A binder for this site on 7-deoxyloganetin glucosyltransferase-like, from Punica granatum, faces a mixed chemical problem. The surface combines hydrophobic side chains, charged groups and the backbone of a β-strand, and covering the greasy parts risks stripping water from polar neighbors that then need new partners.

The target sequence is MASNRSSMKHHVVCLPIPTQSHISAMLKLAKLLHHRGLCITFVNTEFNHRRMLDAEGPMFLSDLPFGLQFVAIPDGLPPSQANATQDIVSLCESTRFLMGAPFCTLIGDLNEMAGSGSGLIPPVSCIMADGFMTFCAYPASETFGIPVVNLWTIAACALMGLMHYPKLKEKGLTPPKGKP

The starting design, a 94-residue minibinder, is HHPISDEEVEDFRFLGAAVVEMSKPVFLENLDLLHIILEVIAEAARLFISQESYNKLQAKFAEFEAATTDEEKARIVEEVMEIFQEALEEALNN

Co-folded model of the target and the binder:
């Protein structure tokens, strides 16, 4: 069944933990969702967006299939060289305290573009976020009335357990208490 | 039918047994969208959860397709979430 340029019903914004392993996994999920007919906005930090464009080349964005786009938001961290590795403690601070406002702005902009225009890209229907990104995703969800699907990978659950075990236990995400 | 190959699924290895958490009341307006998302997540996880869990998920997706009311669809989604949680617990014990 061929997709076309008629309006898509749903628009999913994908928000990974901004590390390469989580970006890669979330992007594969995003492509599967796009194949199912969903419009996809994949969110990079500006740092990772530059790295992606450097790696993929100048035609990457123009060659994307209809209904799949990448956008960049600031991570609020000090500038670093494109080939540097960002410190994980700094990334945790960014996701917790710095990326929420730019993310909310992005969602608002996407919805304004949908309301003003072509009718080809619908308003945002859902945010699919890595679990560690709740500090960004939930304020936007509350502001715009948009549901969130959190992906809690084994790696994200282990990291959350080191930092926030009582929160994970409250939500039923901790490992089983007994073993056979 | 598997829309991704077993080789492509291996790229989700660190995803393993994913647990999906949702802001439940808002999803009543988007149950068909949620169904698609959960199906895709189940396919991405199929080599990392038990065959029993995968089969339970597929049965629930079929029930969702047959459901006629939002109340029935919402209940099925909650059962899917319970199966994902069980699958995560199982994977963490292995």
């Amino acid at each position: 069944m061929a997709s076309n340029r008629s309006s898509m019903k749903h628009h999913v914004v994908c928000l990974p933990i901004p590390t390469q392993s989580h970006i890669s996994a979330m992007l594969k999920l995003a492509k599967l969702l796009h194949h199912r007919g969903l419009c996809i906005t994949f969110v990079n930090t500006e740092f990772n967006h530059r790295r992606m464009l450097d790696a993929e080349g100048p035609m990457f964005l123009s060659d994307l299939p209809f209904g799949l786009q990448f956008v960049a938001i600031p991570d609020g961290l000090p500038p670093s060289q494109a080939n540097a590795t960002q410190d994980i403690v700094s990334l945790c601070e960014s996701t917790r305290f710095l990326m929420g406002a730019p993310f909310c702005t992005l969602i608002g902009d996407l919805n304004e573009m949908a309301g003003s225009g072509s009718g080809l890209i619908p308003p945002v229907s859902c945010i699919m976020a890595d679990g560690f990104m709740t500090f960004c995703a939930y304020p936007a969800s509350e502001t715009f009335g948009i549901p969130v699907v959190n992906l809690w990978t084994i790696a994200a659950c282990a990291l959350m357990g080191l930092m926030h075990y009582p929160k994970l236990k409250e939500k039923g995400l901790t490992p089983p208490k007994g073993k056979p | 039918h598997h829309p991704i190959s077993d080789e492509e699924v291996e790229d989700f290895r660190f995803l393993g047994a994913a647990v999906v958490e949702m802001s439940k009341p808002v999803f009543l307006e988007n149950l068909d969208l949620l169904h698609i998302i959960l199906e895709v997540i189940a396919e991405a996880a199929r080599l990392f959860i038990s065959q029993e869990s995968y089969n339970k998920l597929q049965a629930k997706f079929a029930e969702f397709e047959a459901a006629t009311t939002d109340e029935e669809k919402a209940r099925i989604v909650e059962e899917v979430m319970e199966i994902f949680q069980e699958a995560l617990e199982e994977a963490l014990n292995n």

All structures and changes in binding described here are predictions, not measurements. Each candidate is made from, and compared with, the best design so far, called the reference.

## Candidate 1: E89Q

Problem: Binder E89, in helix 4, has no lasting contact with the target. Does removing its charge with E89Q matter?

Solution: Predicted affinity is about the same, and the starting design remains the reference. Q89 also makes no lasting contact, which probably explains the indifference.

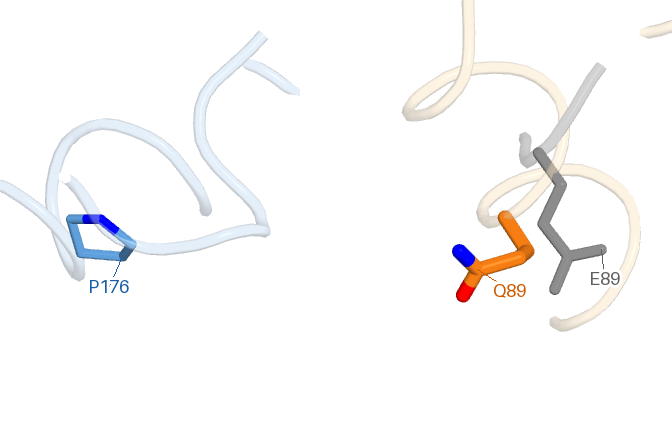
E89Q is shown with target P176, with the old side chain gray, the new one orange and the target blue. The close-ups each come from a single predicted structure, whose polar contacts are dashed; only those that persist from model to model count as bonds in the text.

## Candidate 2: F12L and N30Q

Problem: Binder F12, in helix 1, rests on target K28 and L29, while N30, in helix 2, grazes target H10, S125 and P147. What do F12L and N30Q do together?

Solution: Computed binding holds level, and neither is kept. The pose shifts, L12 retains only target K28, and Q30 grazes target S125. Leucine may preserve enough hydrophobic bulk to stand in for the ring.

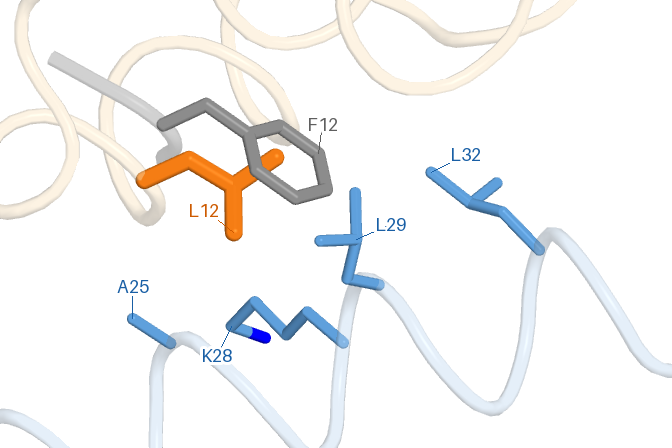
F12L is shown with target A25, K28, L29 and L32.

## Candidate 3: F14P

Problem: Binder F14, in helix 1, lies against target S21 and A25. What happens when F14P exchanges its aromatic ring for proline?

Solution: Predicted affinity rises, making this the reference. P14 keeps both contacts, and binder L15 gains one with target A25. The compact, rigid proline may let this segment settle better against these small residues.

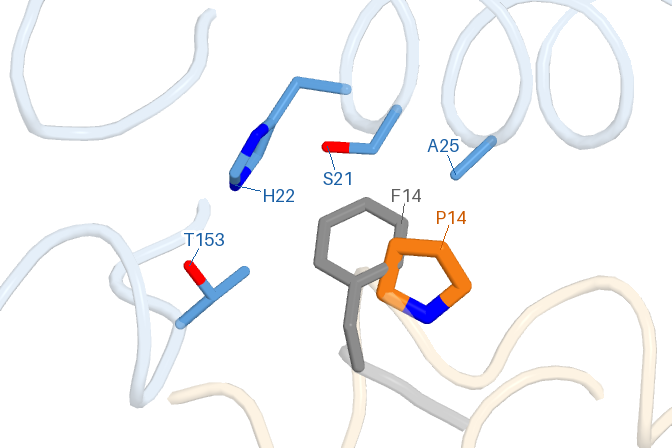
F14P is shown with target S21, H22, A25 and T153.

## Candidate 4: M22V and L33F

Problem: Binder M22, in the strand, touches target V149, and binder L33, in helix 2, touches target H10, L38 and S125. How do M22V and L33F fare?

Solution: The pair is computed to be favorable, and both are carried forward. V22 only brushes target V148 and V149, while F33 meets target H10, S125 and C126. Valine's preference for strands could help, but this candidate cannot separate the two substitutions.

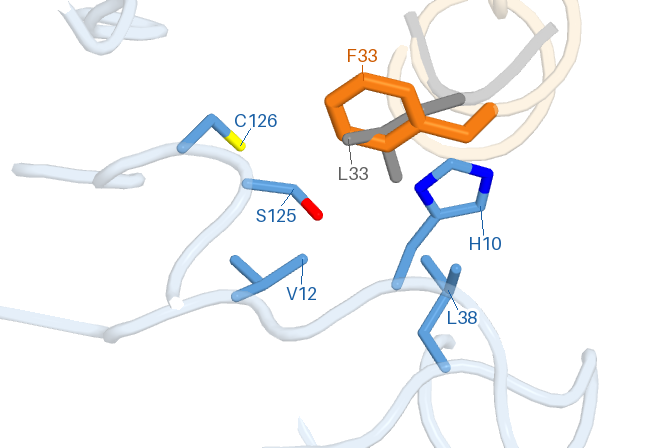
L33F is shown with target H10, V12, L38, S125 and C126.

## Candidate 5: D11M and N30V

Problem: Binder D11, in helix 1, forms a salt bridge with target K28, and binder N30 skims target H10. What follows when D11M and N30V make both nonpolar?

Solution: Computed binding goes down, so the reference stands. M11 still touches target K28 but cannot pair with its charge, and V30 reaches target P147. The lost salt bridge is a plausible cause, though either substitution could contribute.

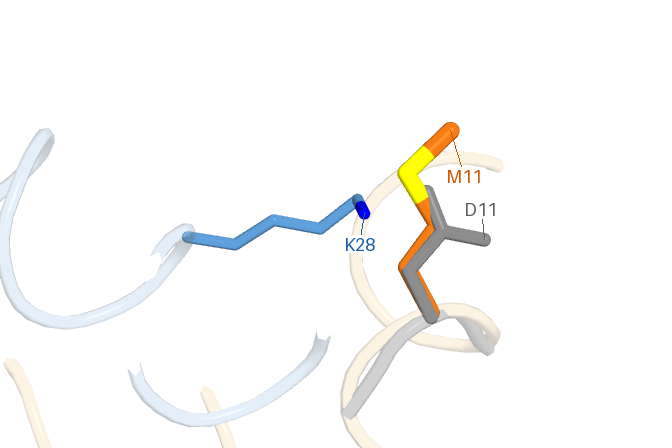
D11M is shown with target K28.

## Candidate 6: N30H

Problem: Binder N30 has only that light touch on target H10. Does the ring introduced by N30H make a difference?

Solution: Predicted affinity hardly moves, and N30 stays. H30 leans on target P147, while binder E21 loses a hydrogen bond to target Y138. These changes may offset each other.

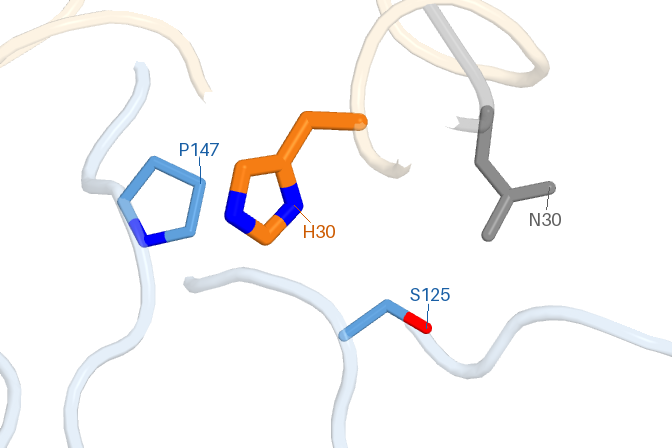
N30H is shown with target S125 and P147, with the old binder overlaid on the new pose.

## Candidate 7: E39V

Problem: Binder E39, in helix 2, forms a salt bridge with target R36. What is the effect of E39V?

Solution: The substitution is computed to be neutral and is not kept. V39 only grazes target R36, but binder V40 now packs against that arginine. The bridge may be worth little, as is common when water competes for both charges.

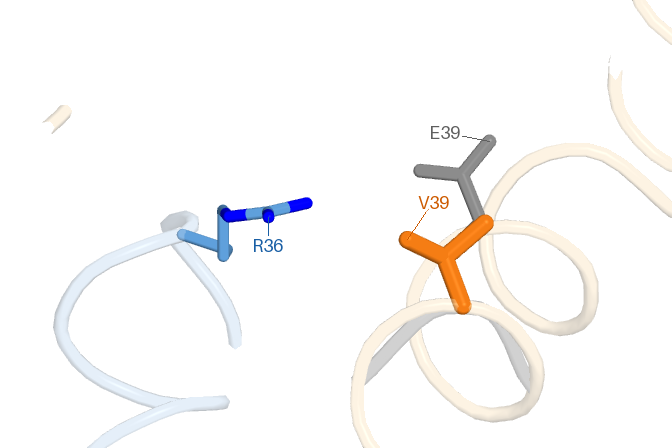
E39V is shown with target R36.

## Candidate 8: I36F

Problem: Binder I36, also in helix 2, rests against target R36. How does the interface respond to the larger side chain of I36F?

Solution: Predicted affinity falls, and I36 stays. F36 touches target R36 and L38, but binder D11 loses its salt bridge and binder P14 leaves target S21 and H22. Accommodating the ring may pull helix 1 out of place.

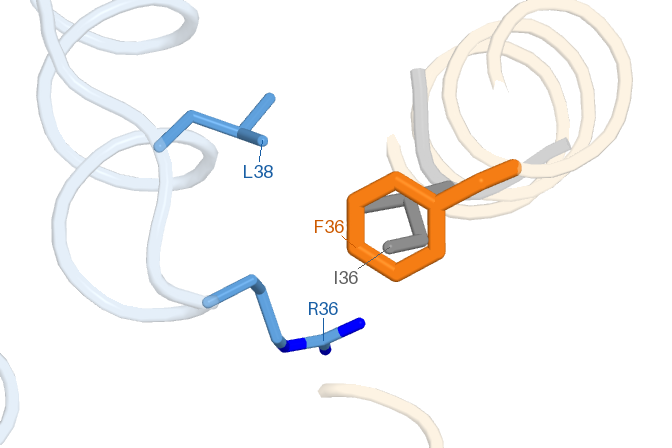
I36F is shown with target R36 and L38.

## Candidate 9: L15Y and F33L

Problem: Binder L15, in helix 1, contacts target A25 and L29, while binder F33 contacts target H10, S125 and C126. What comes of L15Y with F33L?

Solution: Computed binding is essentially unchanged, and the reference stands. Y15 adds target H22, L151 and T153 and a hydrogen bond to target D130, while binder L33 trades target C126 for V12 and L38. However, binder P14 loses its packing, which may cancel the gains.

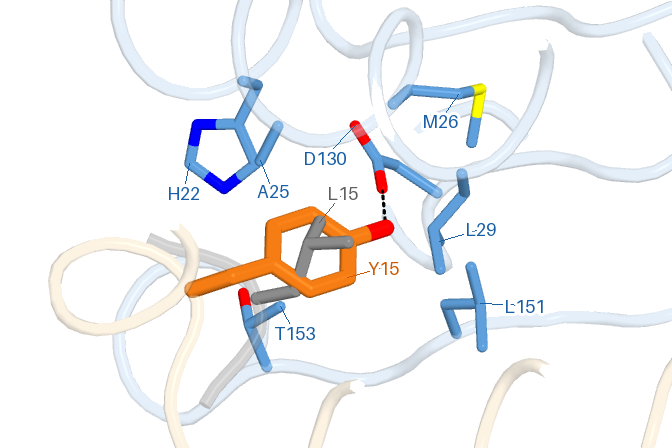
L15Y is shown with target H22, A25, M26, L29, D130, L151 and T153.

## Candidate 10: F12S

Problem: Binder F12 now spans target K28, L29 and L32. What happens when F12S puts a small polar group there?

Solution: Predicted affinity falls sharply, so F12 is retained. S12 has no stable contact, binder I4 leaves target L32, and binder D11 loses target K28. Since leucine is tolerated in candidate 2, the need seems to be hydrophobic bulk more than aromaticity.

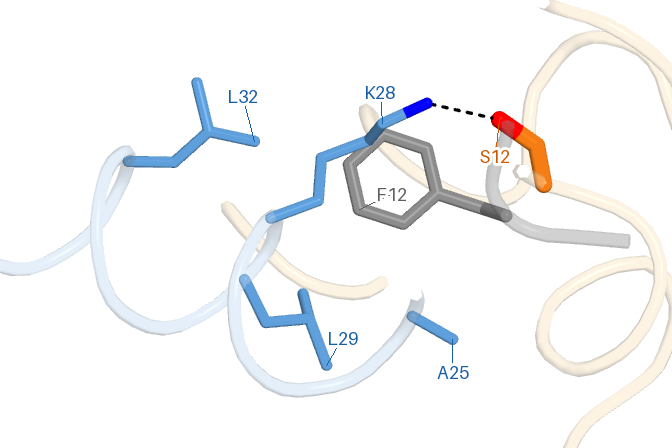
F12S is shown with target A25, K28, L29 and L32.

## Candidate 11: P14A and I83V

Problem: Binder P14 sits against target S21, H22 and A25, whereas binder I83, in helix 4, has no persistent target contact. What do P14A and I83V do?

Solution: The pair is computed to be strongly unfavorable and is dropped. A14 touches only target S21, and V83 remains off the interface. Losing proline's fit may be responsible, but I83V could also disturb the binder's own packing.

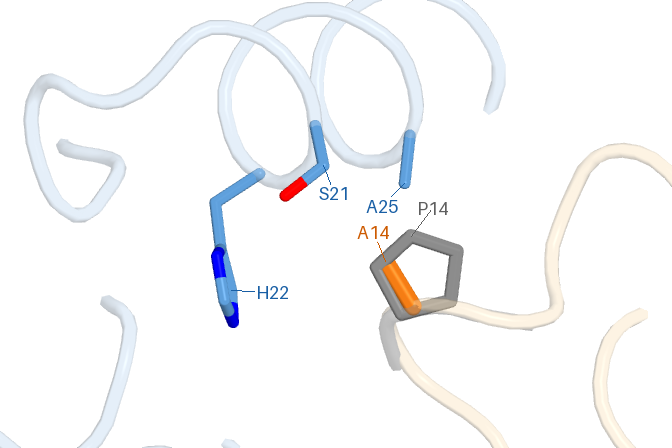
P14A is shown with target S21, H22 and A25.

## Candidate 12: A18M and I37W

Problem: Binder A18, in a loop, touches target T153, and binder I37, in helix 2, touches target L33 and V149. What results from enlarging both with A18M and I37W?

Solution: Computed binding goes down steeply, and neither is kept. M18 meets target L151 and W152, and W37 adds target V12, C126 and M128. Yet the pose shifts, and binder F12 and P14 lose contacts. One or both new side chains may be too large for the original fit.

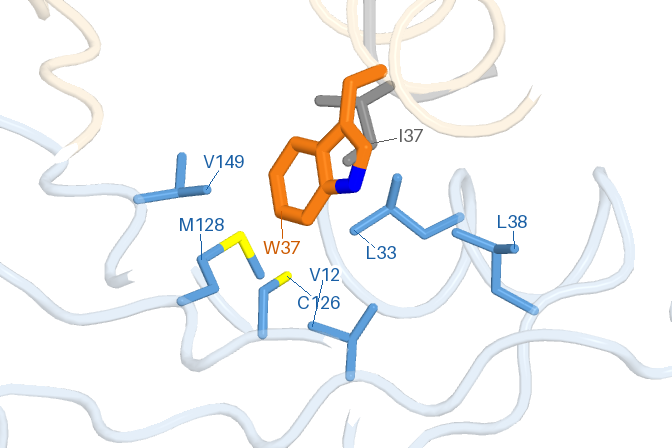
I37W is shown with target V12, L33, L38, C126, M128 and V149, with the old binder overlaid on the new pose.

## Candidate 13: F33L

Problem: Binder F33 lies on target H10, S125 and C126. What does F33L do alone?

Solution: Predicted affinity stays level, so the reference keeps F33. Leucine covers the same residues plus target L38, and either side chain appears to fit. This points to M22V as the likely source of the gain in candidate 4.

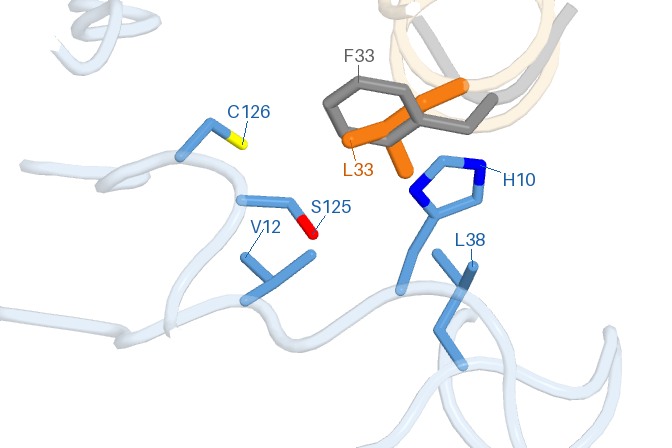
F33L is shown with target H10, V12, L38, S125 and C126.

## Candidate 14: L88R

Problem: Binder L88, in helix 4, makes a hydrophobic contact with target I154. How does a charge fare here, in L88R?

Solution: L88R is expected to enhance affinity and joins the reference. R88 still touches target I154 and adds a hydrogen bond to the backbone of target W152. Arginine probably suits this spot because its long stem can pack while its tip donates to a carbonyl.

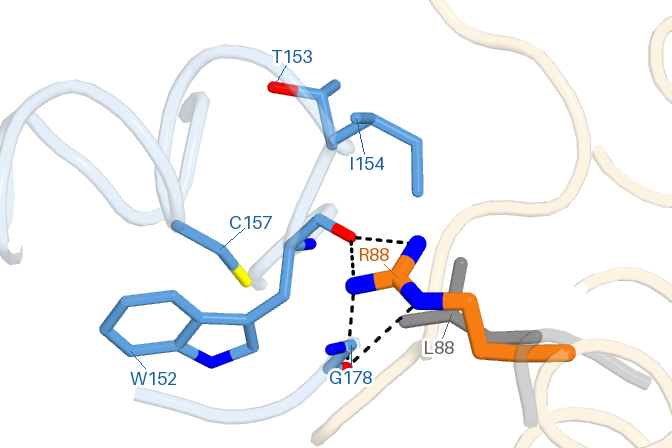
L88R is shown with target W152, T153, I154, C157 and G178.

## Candidate 15: V19A

Problem: Binder V19, in the strand, shares a backbone hydrogen bond with target W152. Does trimming it with V19A matter?

Solution: There is little change in computed binding, and V19 stays. A19 keeps the bond, although binder R88 slips off target I154. This position seems to work mainly through its backbone.

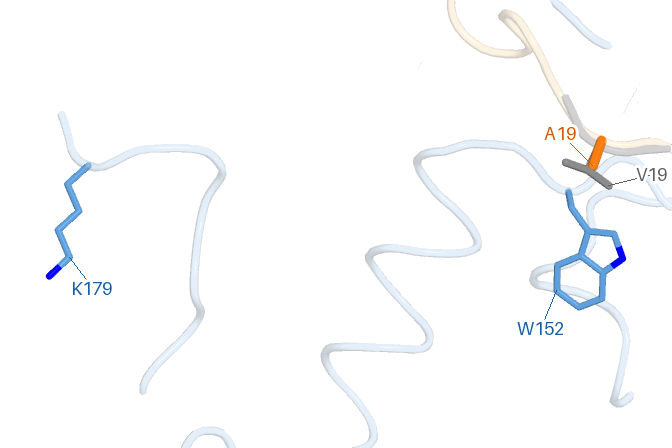
V19A is shown with target W152 and K179.

## Candidate 16: A18D

Problem: Binder A18 now nestles against target L151 and T153. What does A18D do?

Solution: It is expected to reduce affinity and is set aside. D18 retains target L151 but loses T153. A carboxylate beside leucine probably sheds water without finding a compensating partner.

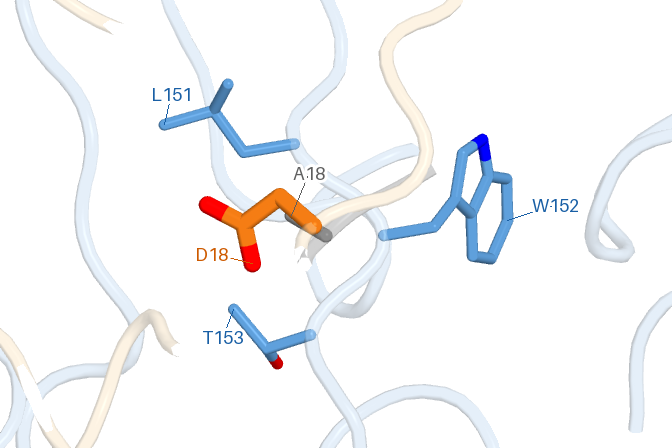
A18D is shown with target L151, W152 and T153.

## Candidate 17: V26G and F33L

Problem: Binder V26, in the loop after the strand, has no stable target contact, while binder F33 touches target H10, S125 and C126. What follows from V26G with F33L?

Solution: Computed binding goes up, and both enter the reference. G26 skims target G145, I146 and P147, and binder L33 meets target H10, L38 and S125. Nearby, binder S23 gains a hydrogen bond to target S141, and binder P25 settles on target S141 and E142. Because F33L alone is neutral in an earlier reference, glycine is the likelier cause, perhaps by freeing the loop to approach the target.

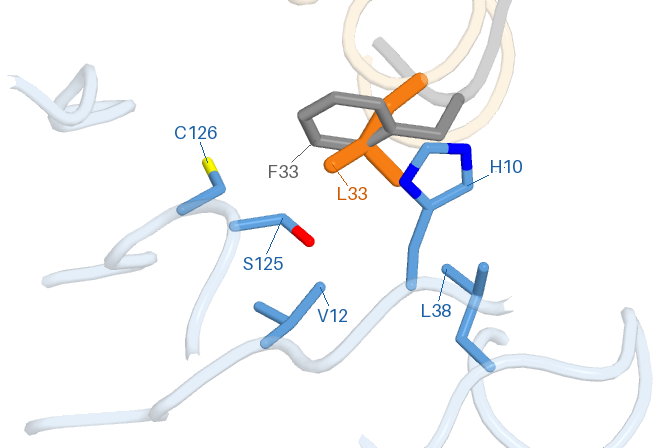
F33L is shown with target H10, V12, L38, S125 and C126.

## Candidate 18: H1D and V20Y

Problem: Binder H1, at the N-terminus, touches target R36, and binder V20, in the strand, brushes target V149 and N150. How do H1D and V20Y fare?

Solution: Predicted affinity falls, and the reference is unchanged. D1 forms no lasting contact despite a charge complementary to arginine. Y20 reaches target L151, but binder L15 leaves target L29 and binder E21 loses packing against target W152. Crowding by tyrosine or the lost terminal contact could be responsible.

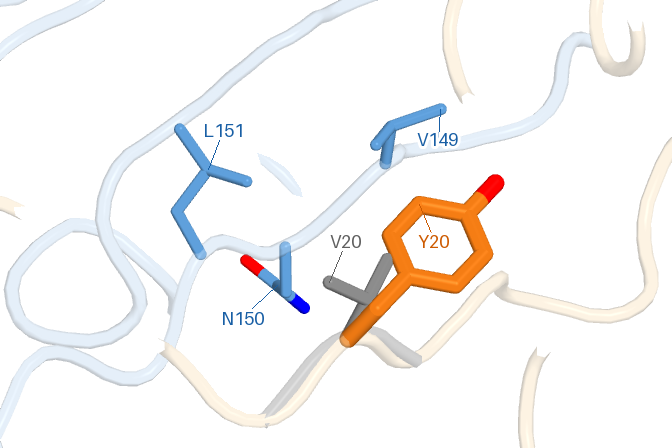
V20Y is shown with target V149, N150 and L151.

## What the predictions favor

The best design overall is candidate 17: HHPISDEEVEDFRPLGAAVVEVSKPGFLENLDLLHIILEVIAEAARLFISQESYNKLQAKFAEFEAATTDEEKARIVEEVMEIFQEAREEALNN

It differs from the start by F14P, M22V, V26G and L88R. Its predicted affinity is far higher, and its interface is modelled with confidence.

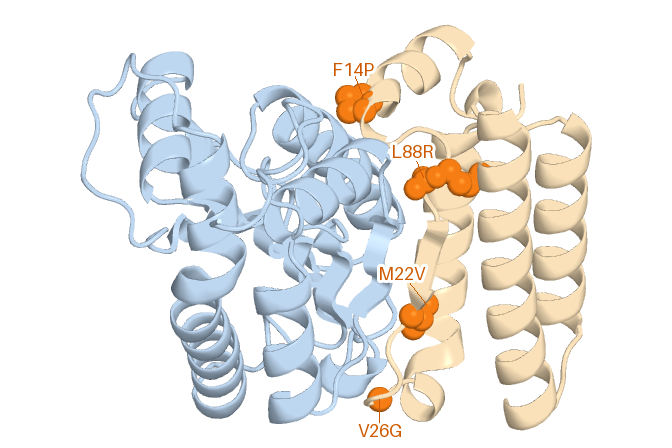
The final complex is shown with the target pale blue, the binder pale orange and the side chains that differ from the start as orange spheres.

The predictions favor a binder strand whose V19, E21 and S23 pair with the backbone of target W152, N150 and V148, flanked by hydrophobic helices. In helix 1, they favor a large hydrophobe at position 12 against target K28, L29 and L32, proline at 14 against target S21, H22 and A25, and probably an acid at 11 for target K28. In helix 2, binder I37, V40 and I41 cover hydrophobic surface, position 33 accepts leucine or phenylalanine, and the salt bridge at 39 appears dispensable.

Elsewhere on the binder, computed binding is best with arginine at 88 to reach the target backbone, a small nonpolar residue at 18, and probably valine at 22 and glycine at 26. The predictions argue against serine at 12, aspartate at 18, phenylalanine at 36, and enlarging 18 and 37 together. Added bulk that wins local contacts while loosening helix 1 brings no predicted benefit.